Designing an antibody Fv against a Thalassospira stress-response protein

A glutamate juts from a helix of the target, a stress-response A/B barrel domain-containing protein from Thalassospira, into the heavy-chain loops of an antibody Fv. All structures and binding effects described here are computed, and none has been tested experimentally.

Target sequence: MLRHIVLLQISDAVPASEIDGLLRELSEVALETPGIRAFVGGPKTPGSGMSQGFTHALTIDFTDALARDSYLSGLDKDGVGRRISEMTVGGLGGVLAINIDISDMKAPDDMAPKKLQAKWT

Starting Fv: VH: EVQLVQSGAEVKKPGASVKVSCKASGYTSPSYLSHWVRQAPGQGLEWIGGISVHRGRKKYRRKFQGRVTMTADTSTSTVYMELSSLRSEDTAVYYCTRKNEEDYGFTWIYWGQGTLVTVSS VL: DVQVTQSPSSLSASVGDRVTITCRSSQSEYDDGSSQDLSWYLHKPGKAPQLLIYGESERASGVPDRFSGSGSGTDFTLTISSLQPEDFATYYCLQDQKGTLTFGQGTKVEIK

Binder residues carry H: for the heavy chain or L: for the light, numbered sequentially along each chain; target residues have no prefix. The glutamate is Glu28, and its helix, which also carries Arg24, Glu25, Leu31 and Glu32, faces CDR-H1 and CDR-H2. CDR-H3 reaches a neighboring hydrophobic patch, CDR-L1 meets the loop at Pro34, and the light-chain framework rests against Trp120. Each candidate is made from the parent sequence, meaning the best design so far, and compared with it.

The first candidate is H:S52H, in CDR-H2, where the serine hydrogen-bonds to Glu28. This variant gives a large loss of predicted affinity. No reliable bound arrangement emerges, so the histidine's contacts are unknown, but its ring may be too big for a space that suits a hydroxyl.

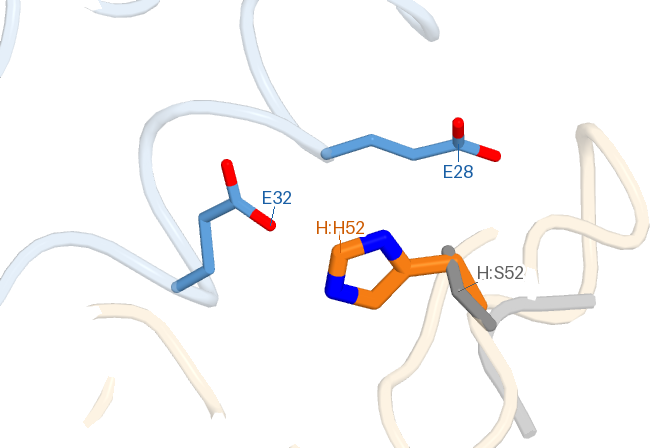
H:S52H beside target Glu28 and Glu32, with the old side chain gray, the new one orange and target residues blue. Only one of the repeated predictions is pictured each time, with dashes for its possible hydrogen bonds; the description keeps to bonds found in a majority of the models.

H:V53G/H:R55N alters the same loop. H:Val53 only grazes Glu28, whereas H:Arg55 lies along Glu25, Glu28 and Val29 and forms salt bridges with Glu28 and Glu32. Introducing the pair lowers predicted affinity. The glycine has no lasting contact, the asparagine scarcely reaches Glu32, and the binder shifts, losing the H:Ser52 bond to Glu28. Removing a positive charge from this acidic surface is the likely cost, though glycine may also loosen the loop.

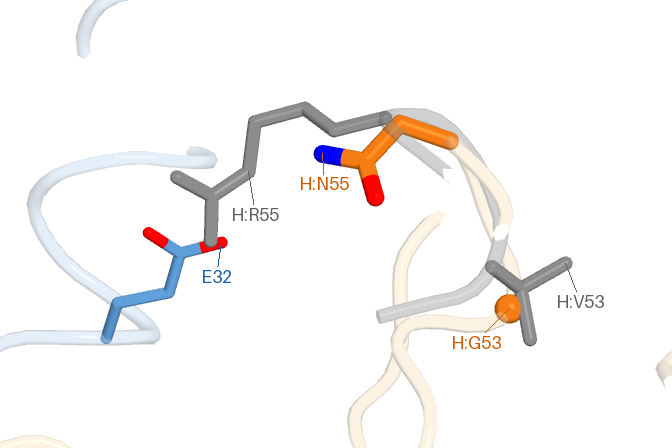
H:V53G/H:R55N near target Glu32, with the old binder overlaid on the new pose.

H:S31T/H:L33K changes CDR-H1, where H:Ser31 touches Arg24 and Glu28, and H:Leu33 sits against Leu31 and Glu32. When these edits are applied, binding should weaken sharply. The complex cannot be modeled with confidence. Lysine might seem a good partner for Glu32, but burying its charge against Leu31 could be costly; the threonine's share is unknown.

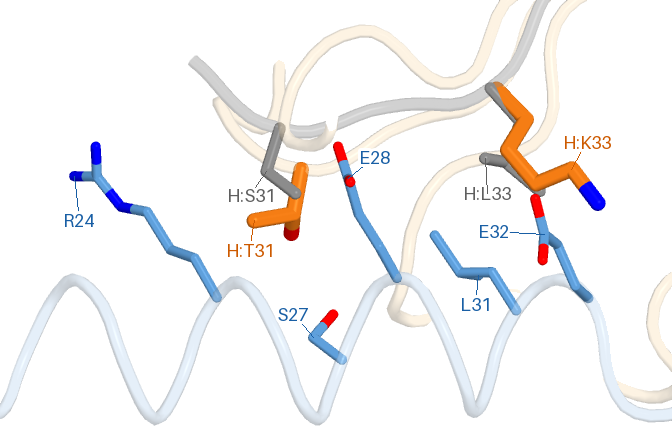
H:S31T/H:L33K overlaid on the parent pose, with target Arg24, Ser27, Glu28, Leu31 and Glu32.

H:S52R exchanges the serine that bonds to Glu28 for a long, positively charged arginine. The predicted result is a large affinity loss, with no dependable pose. Since histidine and arginine each do this alone, limited room probably matters more here than complementary charge.

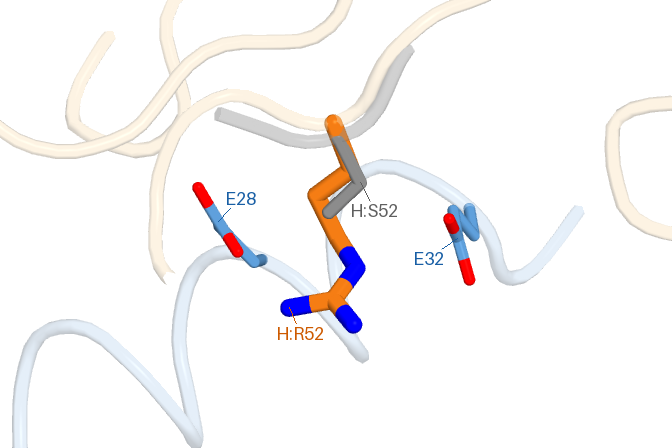
H:S52R overlaid on the parent pose, with target Glu28 and Glu32.

L:S34Y/L:D37L lies in CDR-L1. L:Ser34 brushes Pro34, Leu66 and Ser70, and L:Asp37 leans on Pro34. Introducing these more hydrophobic residues greatly lowers predicted affinity, and the binder's placement becomes uncertain. The tyrosine may crowd the target, or leucine may suit a polar spot poorly.

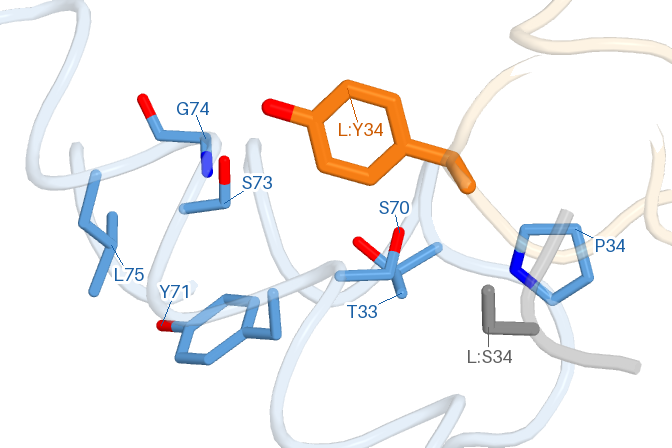
L:S34Y overlaid on the parent pose, near target Pro34, Ser70, Tyr71 and Gly74.

In H:G105D/H:Y110F/L:S35T, the CDR-H3 glycine begins with a backbone hydrogen bond to Ile36, H:Tyr110 has no consistent contact, and L:Ser35 just reaches Pro34. With these edits applied, binding should stay about the same. H:Asp105 forms a salt bridge with Arg37, H:Phe110 meets Lys115, and L:Thr35 bonds to the Pro34 backbone while touching Leu66 and Ala67. The added contacts bring no clear benefit, perhaps because polar groups must shed water to make them, and the edits are not kept.

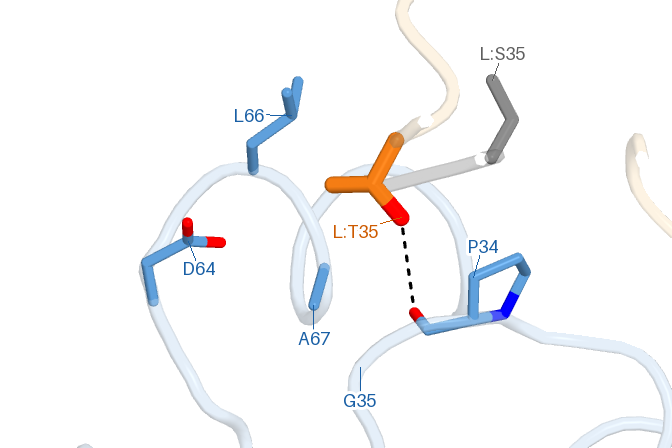
L:S35T among target Pro34, Gly35, Asp64, Leu66 and Ala67.

H:H54S/L:S34V pairs a CDR-H2 edit with another at the lightly engaged L:Ser34. H:His54 lies across Arg24, Glu25 and Glu28 and hydrogen-bonds to the Gly21 backbone. This variant shows a predicted affinity loss. H:Ser54 bonds to Glu28 but covers nothing else, L:Val34 only skims Leu66 and Ser70, and H:Arg55 comes away from Glu25 and Val29. Reduced coverage of the helix is a plausible cause, although the valine may contribute.

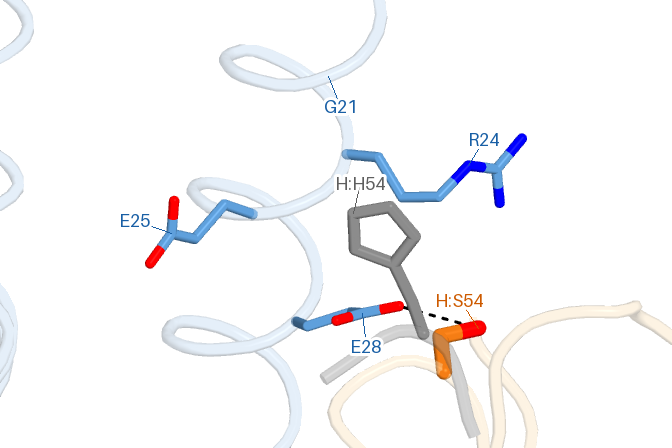
H:H54S beside target Gly21, Arg24, Glu25 and Glu28.

H:R55N/H:Y104F/L:S34Y revisits the salt-bridging H:Arg55 and the peripheral L:Ser34. It also removes the hydroxyl of H:Tyr104, a CDR-H3 residue that bonds to Ser27 and nestles against Ala30, Leu31, Ile36 and Phe39. Introducing the set lowers predicted affinity steeply and leaves no trustworthy pose. Both H:R55N and L:S34Y appear in earlier losses, so the hydroxyl's own worth is unresolved.

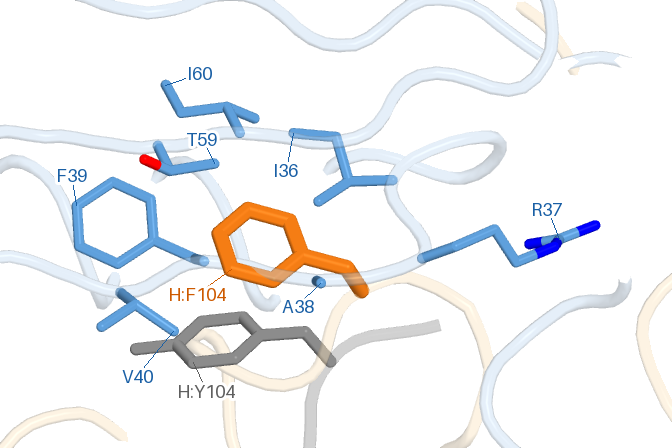
H:Y104F overlaid on the parent pose, near target Ile36, Arg37, Ala38 and Phe39.

H:H54F puts a nonpolar ring where histidine spans the helix and bonds to Gly21. When it is applied, binding should strengthen, and this candidate becomes the parent sequence. H:Phe54 covers Gly21, Arg24, Glu25 and Glu28 and keeps its backbone bond to Glu28. The pose shifts, giving up the hydrogen bonds from H:Ser52 to Glu28 and from H:Gly105 to Ile36. Together with the serine result, this suggests that a broad face against the helix's aliphatic atoms matters more than a polar side chain.

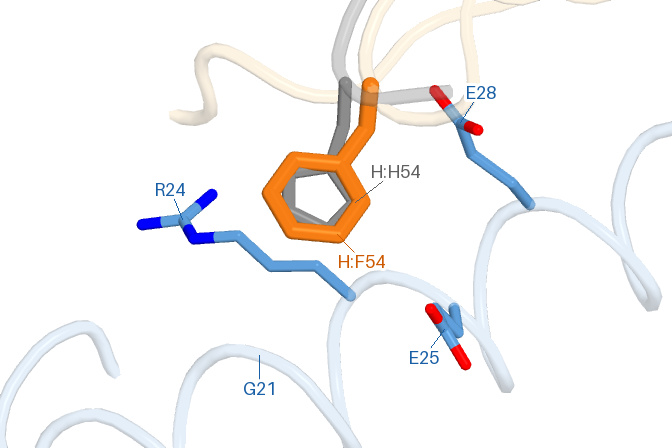
H:H54F beside target Gly21, Arg24, Glu25 and Glu28.

Next comes H:S31W/L:S35R. In the new parent sequence, H:Ser31 grazes Arg24, Glu28 and Leu31, while L:Ser35 bonds to Ser70 and the Pro34 backbone and touches Leu66 and Ala67. The variant loses predicted affinity. H:Trp31 rests on Arg24, and L:Arg35 trades the serine's side-chain hydrogen bonds for a salt bridge with Asp64. The binder also moves, so accommodating one or both bulky residues may spoil the wider fit.

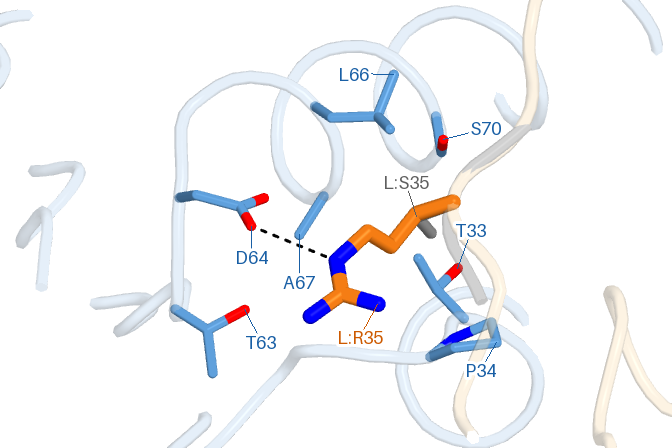
L:S35R near target Pro34, Asp64, Leu66, Ala67 and Ser70.

L:S35V/L:D96T replaces that same hydrogen-bonding serine, along with a CDR-L3 aspartate at the edge of Pro34. Introducing them keeps predicted affinity about level, and the parent sequence stands. L:Val35 fits against Pro34, Leu66 and Ala67 without hydrogen bonds, and L:Thr96 stays marginal. Compact nonpolar contact can apparently stand in for the serine's bonds.

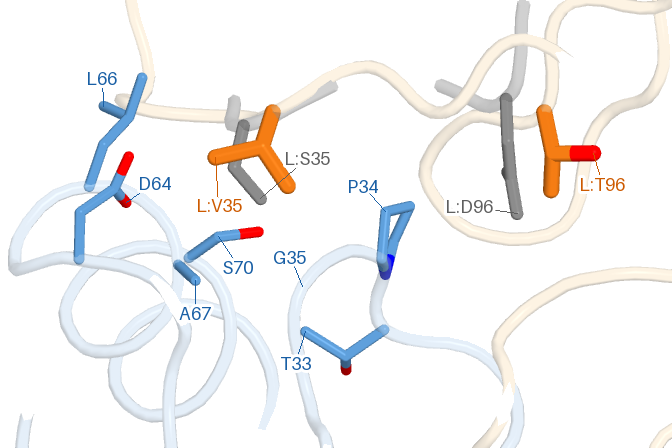
L:S35V/L:D96T near target Pro34, Leu66, Ala67 and Ser70.

H:P30D/L:D37E changes a CDR-H1 proline lying against Arg24 and the CDR-L1 aspartate lying against Pro34. With both applied, binding is expected to strengthen, and both pass into the parent sequence. H:Asp30 forms a salt bridge with Arg24. L:Glu37 retains the Pro34 contact, bonds to the Gly35 backbone and pairs with Arg37, presumably thanks to its extra methylene. Either charge pair could explain the gain.

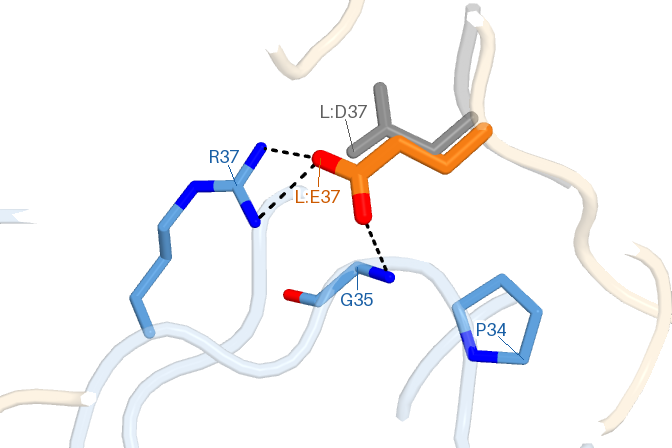
L:D37E beside target Pro34, Gly35 and Arg37.

H:F106N swaps a CDR-H3 ring, now touching Ala38, Pro113 and Lys115, for a small amide. The prediction is near parity, so the edit is not adopted here. H:Asn106 makes no persistent contact, but H:Leu33 and H:Ser52 settle against Glu28, and H:Tyr104 against Arg37. These adjustments may offset whatever the ring supplies.

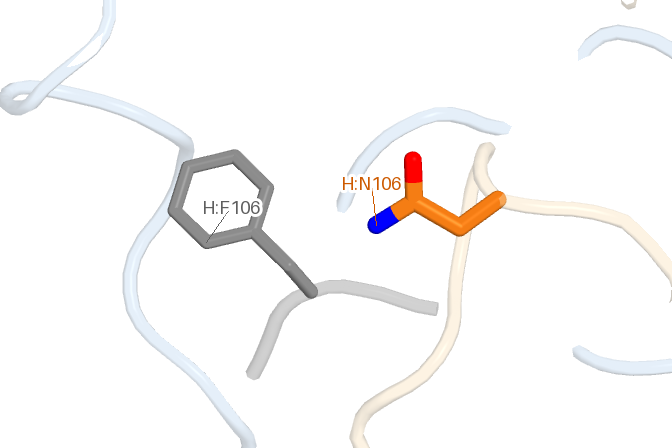
H:F106N with the old binder overlaid on the new pose and no target residue close enough to draw.

H:W108Q, also in CDR-H3, replaces a tryptophan that contacts Lys114 and Gln117. Introducing it leaves predicted affinity roughly unchanged, and the parent sequence is retained. The glutamine finds no stable partner, and the pose shifts, moving H:Phe106 from Lys115 toward Leu31 and Ile36 and shedding contacts with Leu116 and Trp120. Contacts with this C-terminal stretch seem replaceable.

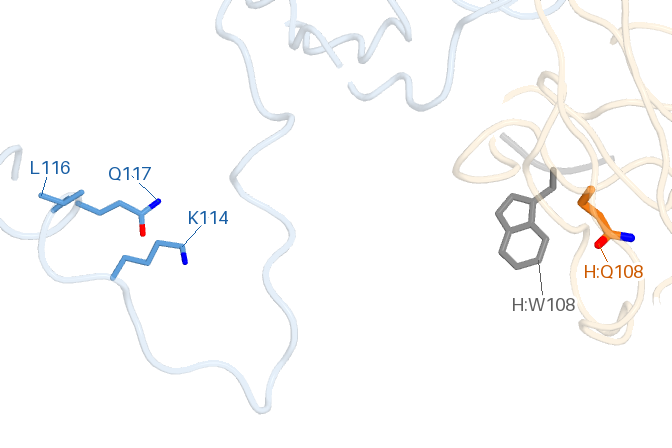
H:W108Q near target Lys114, Leu116 and Gln117.

L:E37R reverses the charge of the glutamate that engages Pro34, Gly35 and Arg37. When it is applied, binding should weaken. L:Arg37 keeps only the Pro34 contact, and L:Ser35 loses its packing against Pro34 and Leu66. This single edit supports a preference for an acid here, probably because the target's Arg37 attracts glutamate and repels arginine.

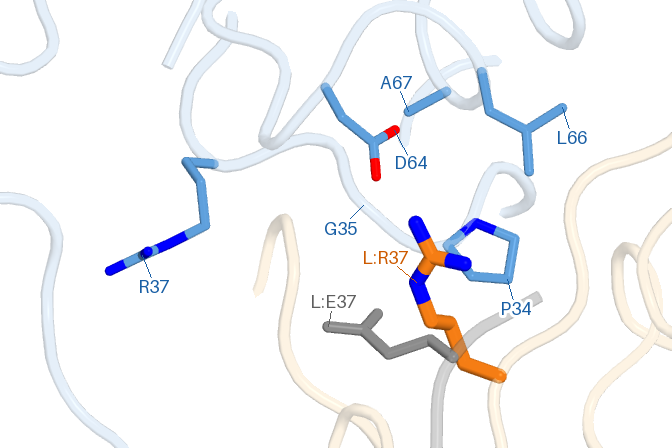
L:E37R near target Pro34, Gly35, Arg37 and Leu66.

In H:S31V/H:F106N/L:Q97T, the serine starts against Arg24 and Glu28, the phenylalanine against Ala38, Pro113 and Lys115, and the CDR-L3 glutamine at the fringe of Pro34. This variant gains predicted affinity, and its edits are kept. H:Val31 touches the same residues as the serine, H:Asn106 and L:Thr97 have no regular partners, and H:Leu33 and H:Ser52 close on Glu28. Valine may fit the helix more snugly, and H:F106N alone is neutral, but no single edit can take the credit.

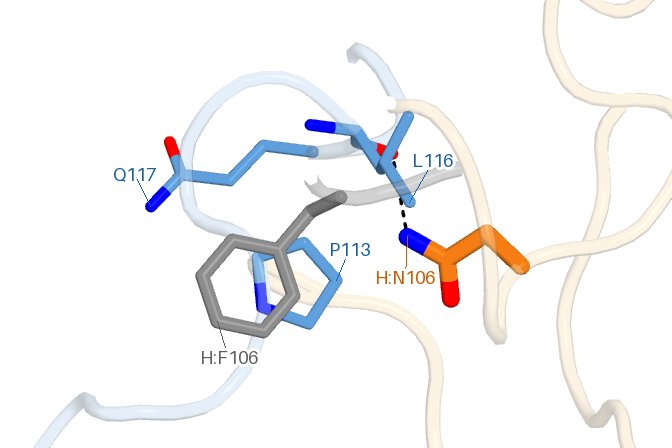
H:F106N near target Pro113, Leu116 and Gln117, with the old binder overlaid on the new pose.

That candidate is the best overall, carrying H:P30D/H:S31V/H:H54F/H:F106N/L:D37E/L:Q97T. Its interface is modeled with confidence, and its predicted binding is far better than that of the starting Fv.

Final Fv: VH: EVQLVQSGAEVKKPGASVKVSCKASGYTSDVYLSHWVRQAPGQGLEWIGGISVFRGRKKYRRKFQGRVTMTADTSTSTVYMELSSLRSEDTAVYYCTRKNEEDYGNTWIYWGQGTLVTVSS VL: DVQVTQSPSSLSASVGDRVTITCRSSQSEYDDGSSQELSWYLHKPGKAPQLLIYGESERASGVPDRFSGSGSGTDFTLTISSLQPEDFATYYCLQDTKGTLTFGQGTKVEIK

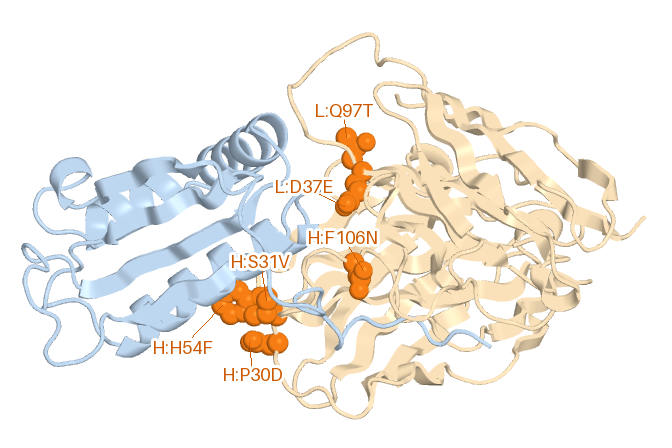
The whole final complex, with the target pale blue, the binder pale orange and side chains that differ from the start as orange spheres.

The predictions favor a binder that fits closely around the Glu28 helix. That means a small residue at H:52, a nonpolar aromatic ring at H:54, and arginine at H:55, which in the final model pairs with Glu28, Glu32 and Asp78. H:Leu33 and H:Tyr104 cover the hydrophobic patch around Leu31, although neither is varied alone. Acids suit the flanking arginines, with aspartate at H:30 facing Arg24 and, on firmer evidence, glutamate at L:37 facing Arg37.

Compact side chains appear suitable at H:31 and L:35, while the rings at H:106 and H:108 are individually dispensable. The models argue against bulk at H:52 and positive charge at L:37. On the weaker evidence of combined edits, they also disfavor lysine at H:33, larger residues at L:34, a small residue at H:54 and removal of the charge at H:55.